Biochemist: The target is an HTH merR-type domain-containing protein from Planctomycetia, and the binder is an antibody Fv.

Target sequence: MTTTIVPTLITPGVIAAEVGVPLHRVTHILATRPHIRPSARAGTLRLYDQAAVEAVRAEIERKCSVKSSRPALQLLAGSTS

Starting design: VH: EVKLVESGGGLVQPGGSRKLSCAASGFTFSNDRMAWVRQAPGKGPEWVAFIGPILGSKYYADTVTGRFTISRENAKNTLYLEMSSLRSEDTAMYYCARQEFDIYDGSNYLYWGQGTSVTVSS VL: DVVMTQTPLSLPVSLGDQASISCRSSQSFLDDYLNNNLHWYLQKPGQSPKLLIYKVSNRASGVPDRFSGSGSGTDFTLKISRVEAEDLGVYFCSQRFLMRATFGGGTKLEIK

Structure prediction before any mutation:
């Protein structure tokens, strides 16, 4: 079967709805992470493909995920055990 | 009025298969994040699977990965959960859920359906 | 994964009593927005869960002001100032992170 890949072009708003975080968090990531590139533009609006959803999700998980279990990082908060 | 009505539950033998359906109405189904959540008798709920609104991105709990498949038919306003290789620990009430999401304040909570019971027993 | 621990498991009360239910998460996110996506649901007998409190302290539509939520970080509390018969059931806390959710084991509010 020949798969014709027509990328679904999506807005930052659609990315936010897929990932489940506020729009301003998504736009900040897209503005500050050059490896997440727009696939097209409609006027001034940058459009992305669906790979951007996972890229944004991964950035949020990396940046905002639960605290590390590494003792040295936790001990920098001023306690020794 | 938002309605989520699950069907397809029942008794099934270990190793068996079952496909659950959820009929949705009262909202724009294609725009919404959807999930399955299950609740074993006497236990707290357990999130099972998620499907995104437009792209249909799918995510699964580790307890069901490789055995369950979430899908949606936006033209029919219907959510599905295909379950295979069923085990006794899959016995639960299965709820279809709409994930309410506010793009500005980030509120992200569930609206639950009626539930359909799945019993895995030999 | 985040584990949500509720206490108590069973909370017998007389009508008109105050009730207090605790929810503790095993982890704290580095982002307060994610930590504060903490919700409470009530499952009345024979019914599915219904949203009661969202984002720690906001009452869902139609929820009486005798319900209040509070907390931050990993520790959250639901309070009922004067329990009524319609409040009986099982209360669950839940924390959302992206596509996932975790739930507490529940607290059954019941008549002594």

How does this antibody sit on the target?

Structural biologist: Every structure and effect I describe is a model's prediction, untested by experiment. H: and L: mark heavy- and light-chain residues, numbered sequentially along each chain, and target residues have no prefix.

CDR-H2 hydrogen-bonds to Glu18 through H:Ser57 and the backbones of H:Ile54 and H:Leu55. In CDR-H3, H:Phe101 rests on Ala17, Gly20 and Val21, while H:Ile103 pairs its backbone with that of Leu23. The light chain covers Pro22 and the helix from Arg57 to Cys64, with salt bridges from L:Asp31 to Arg25 and from L:Arg100 to Glu61.

Biochemist: What does H:G106R/L:S28A do?

Structural biologist: It is predicted to bind about as well as the starting design, which we keep. Both positions are peripheral. H:Gly106 only grazes Pro22, and the arginine finds no lasting partner. L:Ser28 brushes Val66 and Lys67, and the alanine just brushes Val66.

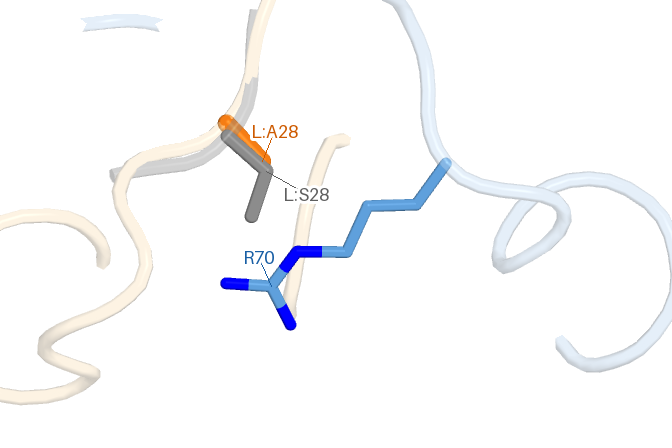
L:S28A near Arg70, with the old binder overlaid on the new pose, the old side chain gray, the new one orange and the target blue. Each close-up shows one of several predicted models, with close polar atoms joined by dashes; the text follows the consensus of the predictions, so the two can differ.

Biochemist: And H:L55G/H:Y59F/L:R100S?

Structural biologist: This variant is predicted to bind worse and is dropped. Glycine gives up the packing of H:Leu55 against Thr8, Ile10, Glu18 and Gln50. Phenylalanine loses H:Tyr59's hydrogen bond to Glu54 and its contact with Arg57, and serine loses the salt bridge to Glu61. The antibody also shifts, and any of these losses could contribute.

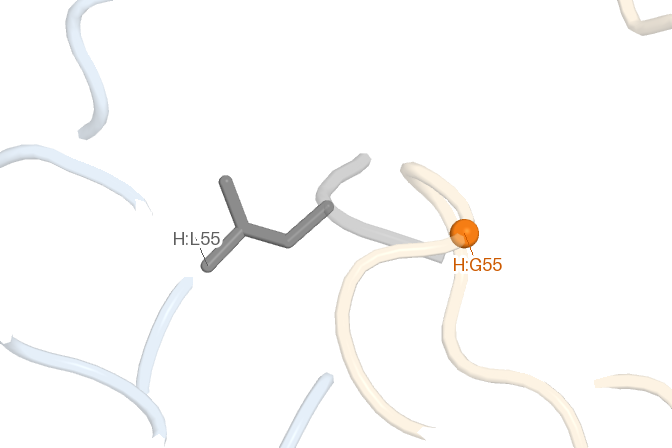
H:L55G, with the old binder overlaid on the new pose.

Biochemist: What about H:P53L/H:D105E/L:R100K?

Structural biologist: Predicted binding stays about level, so nothing carries forward. H:Pro53 packs against Glu18, whereas the leucine offers it a backbone hydrogen bond, and H:Leu55 lets go of that glutamate. Either acid at H:105 only skims Pro22. The lysine keeps the positive charge but loses the bridge to Glu61.

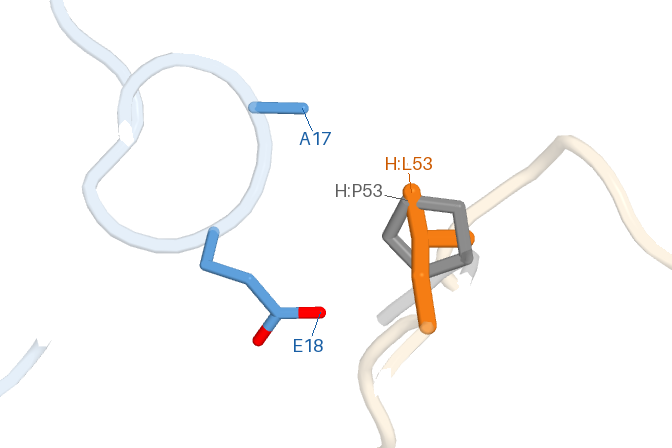
H:P53L beside Ala17 and Glu18.

Biochemist: How does H:I103E/H:S107Y/L:Y33W fare?

Structural biologist: It is expected to be a comparable binder, and the starting design stays. Glutamate loses H:Ile103's packing against Gly13, Ala16 and Leu23, along with the backbone bond. Perhaps in compensation, H:Tyr107 lies against Ala17 and Gly20 and hydrogen-bonds to their backbones, where serine has no stable contact. L:Trp33 covers the same residues as the tyrosine it replaces.

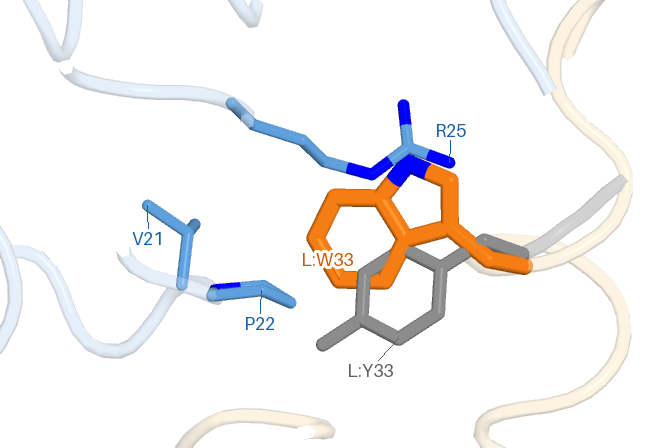
L:Y33W with Val21, Pro22 and Arg25, the old binder overlaid on the new pose.

Biochemist: What happens with H:L55F/L:F29D?

Structural biologist: Little change in binding is predicted, and neither substitution is kept. H:Phe55 retains leucine's contacts with Thr8, Ile10 and Gln50 and reaches Val53, but loses Glu18 in a shifted pose. Aspartate removes L:Phe29's faint touch on Cys64 and Val66. Gains and losses may cancel.

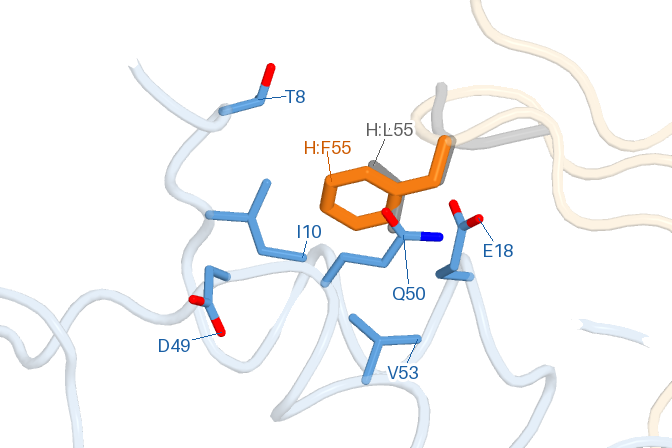
H:L55F among Thr8, Ile10, Gln50 and Val53, the old binder overlaid on the new pose.

Biochemist: And H:G52A/L:F97I/L:L98M?

Structural biologist: It is predicted to bind much like the starting design and is set aside. Alanine at H:52, like glycine, hardly reaches Glu18. The flexible L:Met98 extends leucine's contact with Ile60 to Val19, Val21, Arg57 and Glu61, but isoleucine loses L:Phe97's packing against Glu61, and the pose moves.

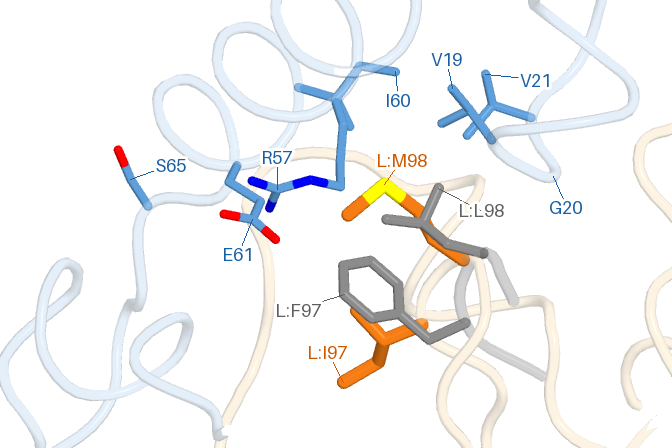
L:L98M and L:F97I near Val19, Val21, Arg57, Ile60 and Glu61.

Biochemist: What comes of H:I103R/L:L34K?

Structural biologist: Expected binding is about the same, so we stay with the starting design. Arginine loses the isoleucine's packing but preserves the backbone bond to Leu23, which needs no particular side chain. Lysine gives up L:Leu34's contact with Cys64, while L:Phe97 picks up Cys64 and Ile60, possibly making up for it.

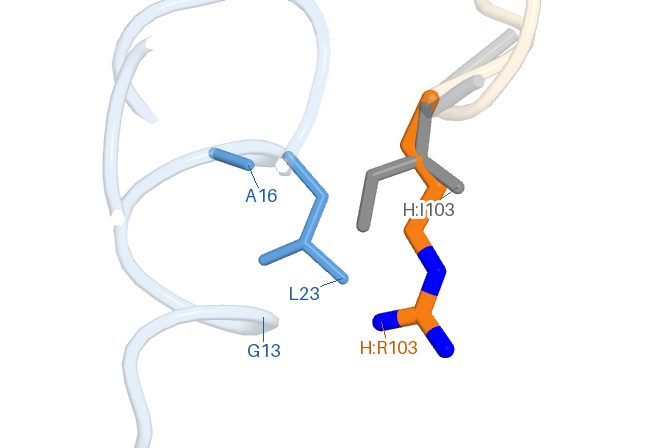
H:I103R beside Gly13, Ala16 and Leu23.

Biochemist: What does H:G52L do alone?

Structural biologist: It is predicted to diminish binding and is discarded. Leucine packs against Glu18, which glycine scarcely touches, but H:Pro53 loses its own contact there, and H:Tyr59 loses Glu54 and Arg57. I infer that a bulky, nonpolar group disturbs its neighbors while offering the carboxylate no hydrogen bond.

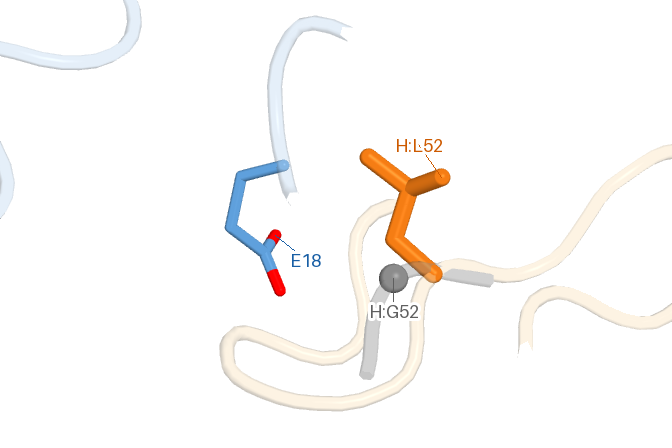
H:G52L next to Glu18.

Biochemist: And H:G52T/L:L30D?

Structural biologist: This pair is predicted to bind better and becomes the best design so far. H:Thr52 both packs against Glu18 and hydrogen-bonds to it, while H:Ser57 gives up its bond there. A compact side chain with a hydroxyl plausibly suits this carboxylate better than leucine does. At L:30, leucine's packing and backbone bond with Cys64 give way to aspartate resting against the oppositely charged Lys67. The two substitutions arrive together, so neither gets sole credit.

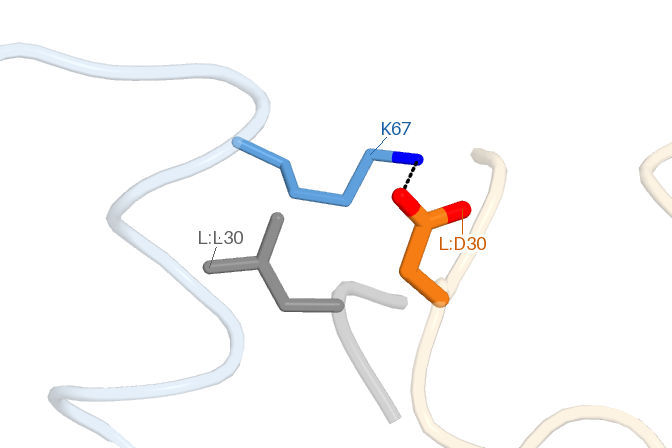
L:L30D near Lys67, the old binder overlaid on the new pose.

Biochemist: On that background, what about H:L55Y?

Structural biologist: It is predicted to boost binding and is carried forward. Leucine here packs only against Glu18 and Gln50. In a shifted pose, tyrosine keeps those and the backbone bond to Glu18, adds Ile10, Asp49 and Val53, and hydrogen-bonds to the backbones of Thr8 and Gln50. The gain belongs to this substitution, probably because tyrosine fits the patch more fully, though the roles of ring and hydroxyl are not separated.

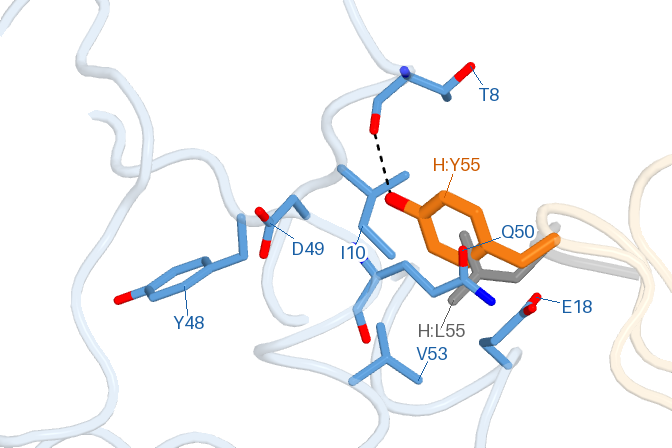
H:L55Y among Thr8, Ile10, Glu18, Asp49, Gln50 and Val53, the old binder overlaid on the new pose.

Biochemist: How does H:I54V/H:Q99E/L:M99D compare?

Structural biologist: It is expected to be a stronger binder, and all three substitutions join the best design so far. L:Met99 merely lies against Arg57, whereas aspartate forms a salt bridge with it, despite the like charge of nearby Glu61. L:Arg100 also regains its bridge to Glu61. H:Val54 loses isoleucine's contact with Val14 but holds Glu18, and H:Glu99 grazes Gly20, where glutamine has no lasting contact. Charge pairing is a plausible cause, but it is not isolated.

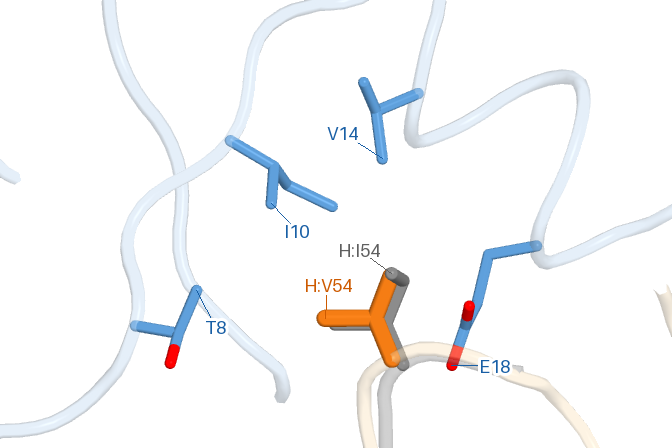
H:I54V with Thr8, Ile10, Val14 and Glu18.

Biochemist: What about H:T52G/H:V54I/H:Y55L?

Structural biologist: Restoring the original CDR-H2 is predicted to diminish binding, so the variant is dropped. H:Ile54 recovers Val14, but glycine loses threonine's hold on Glu18, and leucine lacks tyrosine's bonds to Thr8 and Gln50 and its reach to Asp49 and Val53. The pose shifts, and new backbone bonds from H:Gly56 and H:Ser57 to Glu18 apparently fail to compensate.

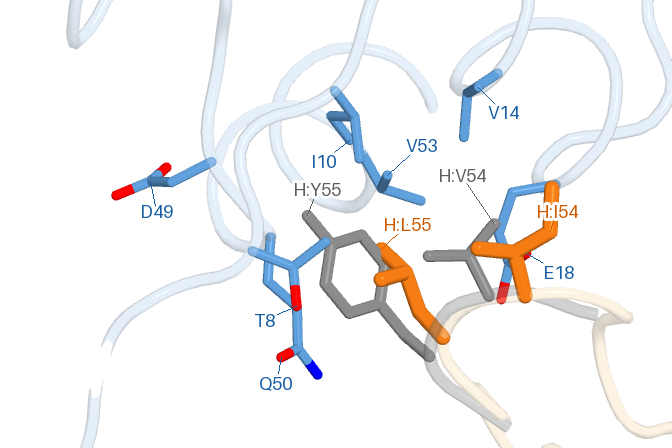
H:Y55L and H:V54I near Thr8, Ile10, Val14, Glu18 and Gln50.

Biochemist: And H:Y55F/L:F29G/L:Y33W?

Structural biologist: It is predicted to bind about as well as the best design so far, which stands. H:Phe55 loses the hydroxyl's hydrogen bonds but keeps most of the packing and the backbone bond to Glu18. Glycine removes L:Phe29's contact with Cys64, and either ring at L:33 covers Pro22. This hints that the ring at H:55 matters more than the hydroxyl. Context may count too, since phenylalanine brings no predicted gain in H:L55F/L:F29D, where it loses Glu18.

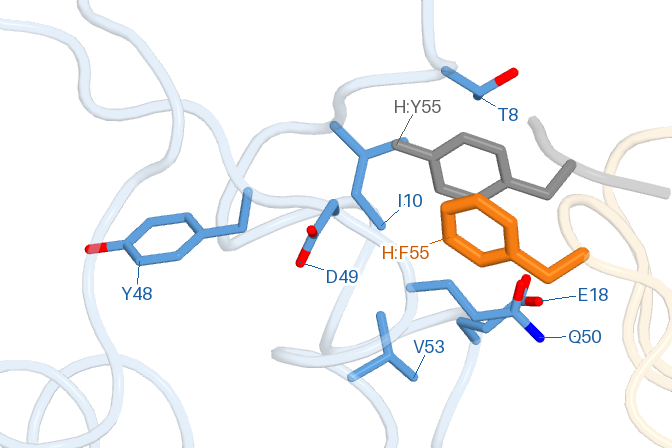
H:Y55F among Thr8, Ile10, Glu18, Gln50 and Val53.

Biochemist: What does H:T52G/H:Y55L/L:D30L give?

Structural biologist: A weaker binder is expected, and it is not kept. L:Leu30 trades Lys67 for Cys64 and Val66, while the side-chain hydrogen bonds of H:Thr52 and H:Tyr55 disappear along with some packing. Both variants that remove this threonine and tyrosine together are predicted to bind worse, which suggests the pair matters.

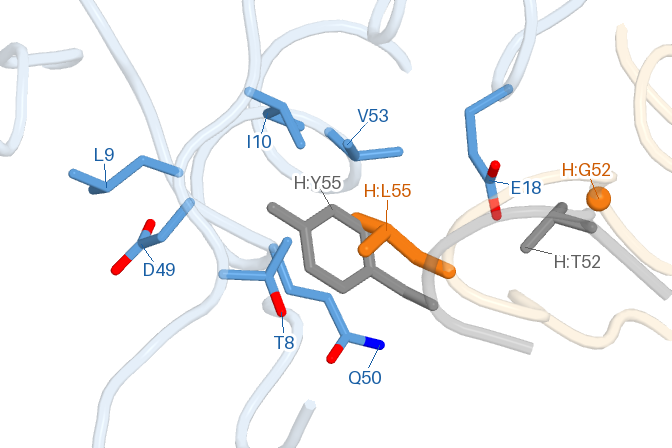
H:Y55L and H:T52G with Thr8, Ile10, Glu18, Gln50 and Val53.

Biochemist: How about H:N31S/L:Y33W?

Structural biologist: Predicted binding hardly moves, so neither is adopted. Neither asparagine nor serine at H:31 engages the target. Tryptophan at L:33 spreads from Pro22 onto Val21 and Arg25, but the wider contact brings no evident benefit.

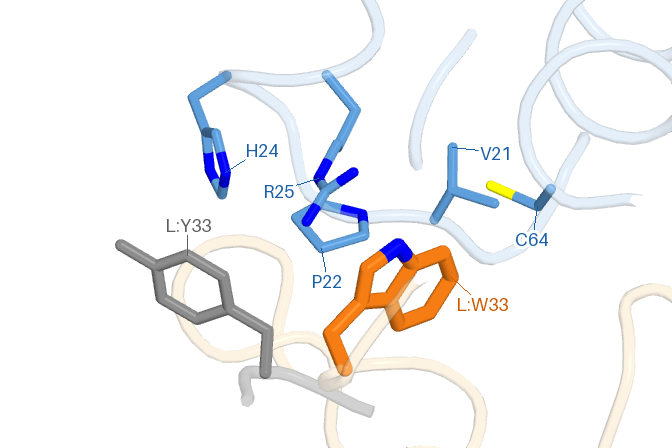
L:Y33W beside Val21, Pro22 and Arg25.

Biochemist: And L:L34V?

Structural biologist: It is expected to bind about equally, and leucine stays. In the best design so far, L:Leu34 has no stable contact, while valine sits against Cys64. The contacts do not explain why that makes no difference.

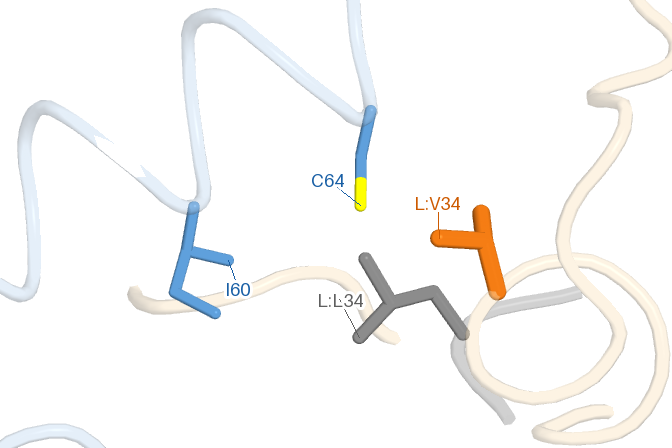
L:L34V near Ile60 and Cys64.

Biochemist: What does L:R100Q do?

Structural biologist: It is predicted to leave binding essentially unchanged, and arginine is retained. Glutamine loses the salt bridge to Glu61 and finds no replacement, so that bridge looks dispensable. The cost of stripping water from two charges may offset their attraction.

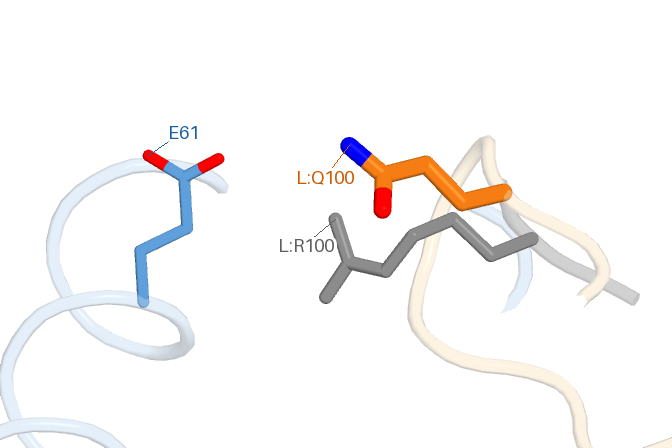
L:R100Q with Glu61.

Biochemist: And H:S57T/L:Y33W?

Structural biologist: This variant is predicted to bind similarly and is not taken forward. H:Ser57 brushes Gln50, and threonine adds only a faint touch on Glu54. L:Trp33 adds Val21 to tyrosine's contact with Pro22, again suggesting that the smaller ring suffices.

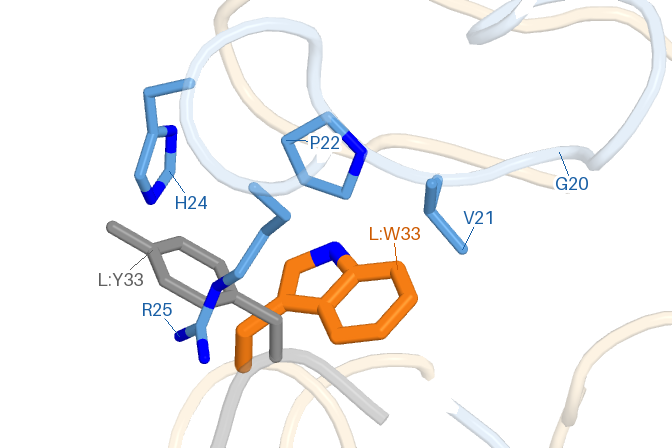
L:Y33W near Gly20, Val21, Pro22, His24 and Arg25.

Biochemist: Which design is best overall?

Structural biologist: The one carrying H:G52T/H:I54V/H:L55Y/H:Q99E/L:L30D/L:M99D. It is predicted to bind far better than the starting design, and its interface is modelled with confidence.

Final design: VH: EVKLVESGGGLVQPGGSRKLSCAASGFTFSNDRMAWVRQAPGKGPEWVAFITPVYGSKYYADTVTGRFTISRENAKNTLYLEMSSLRSEDTAMYYCAREEFDIYDGSNYLYWGQGTSVTVSS VL: DVVMTQTPLSLPVSLGDQASISCRSSQSFDDDYLNNNLHWYLQKPGQSPKLLIYKVSNRASGVPDRFSGSGSGTDFTLKISRVEAEDLGVYFCSQRFLDRATFGGGTKLEIK

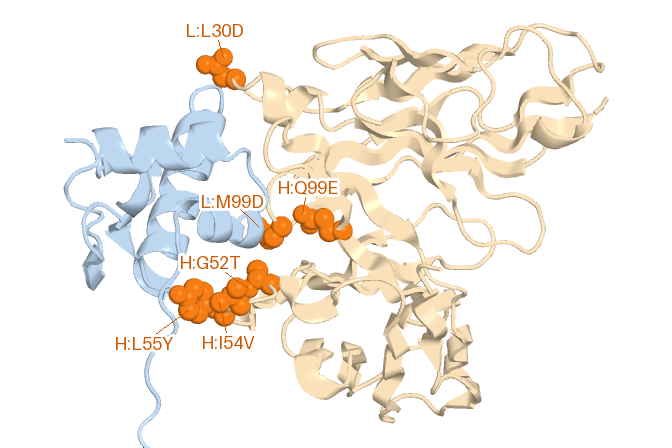
The whole final complex, with the target pale blue, the binder pale orange and side chains that differ from the start as orange spheres.

Biochemist: So what does this target want from a binder?

Structural biologist: The predictions favor a CDR-H2 built around Glu18, with a small hydrogen-bonding threonine at H:52 and backbone bonds from H:54 and H:55. At H:55 they favor an aromatic ring against Ile10, Gln50 and Val53, and tyrosine there is the only gain traced to a single substitution. They also favor aspartates at L:99 and L:30, facing Arg57 and Lys67, although each improves the design only in company with other changes.

Between these sites, H:Phe101 and H:Ile103 supply nonpolar packing from Gly13 to Leu23, L:Asp31 pairs with Arg25, and L:Phe97 and L:Leu98 cover the helix around Glu61. Either tyrosine or tryptophan serves at L:33, and L:100 need not be charged.

The predictions argue against a bulky leucine at H:52, against giving up H:Thr52 and H:Tyr55 together, and against stripping the contacts of H:55, H:59 and L:100 at once. Extra contact at L:33 or L:34 brings no predicted gain.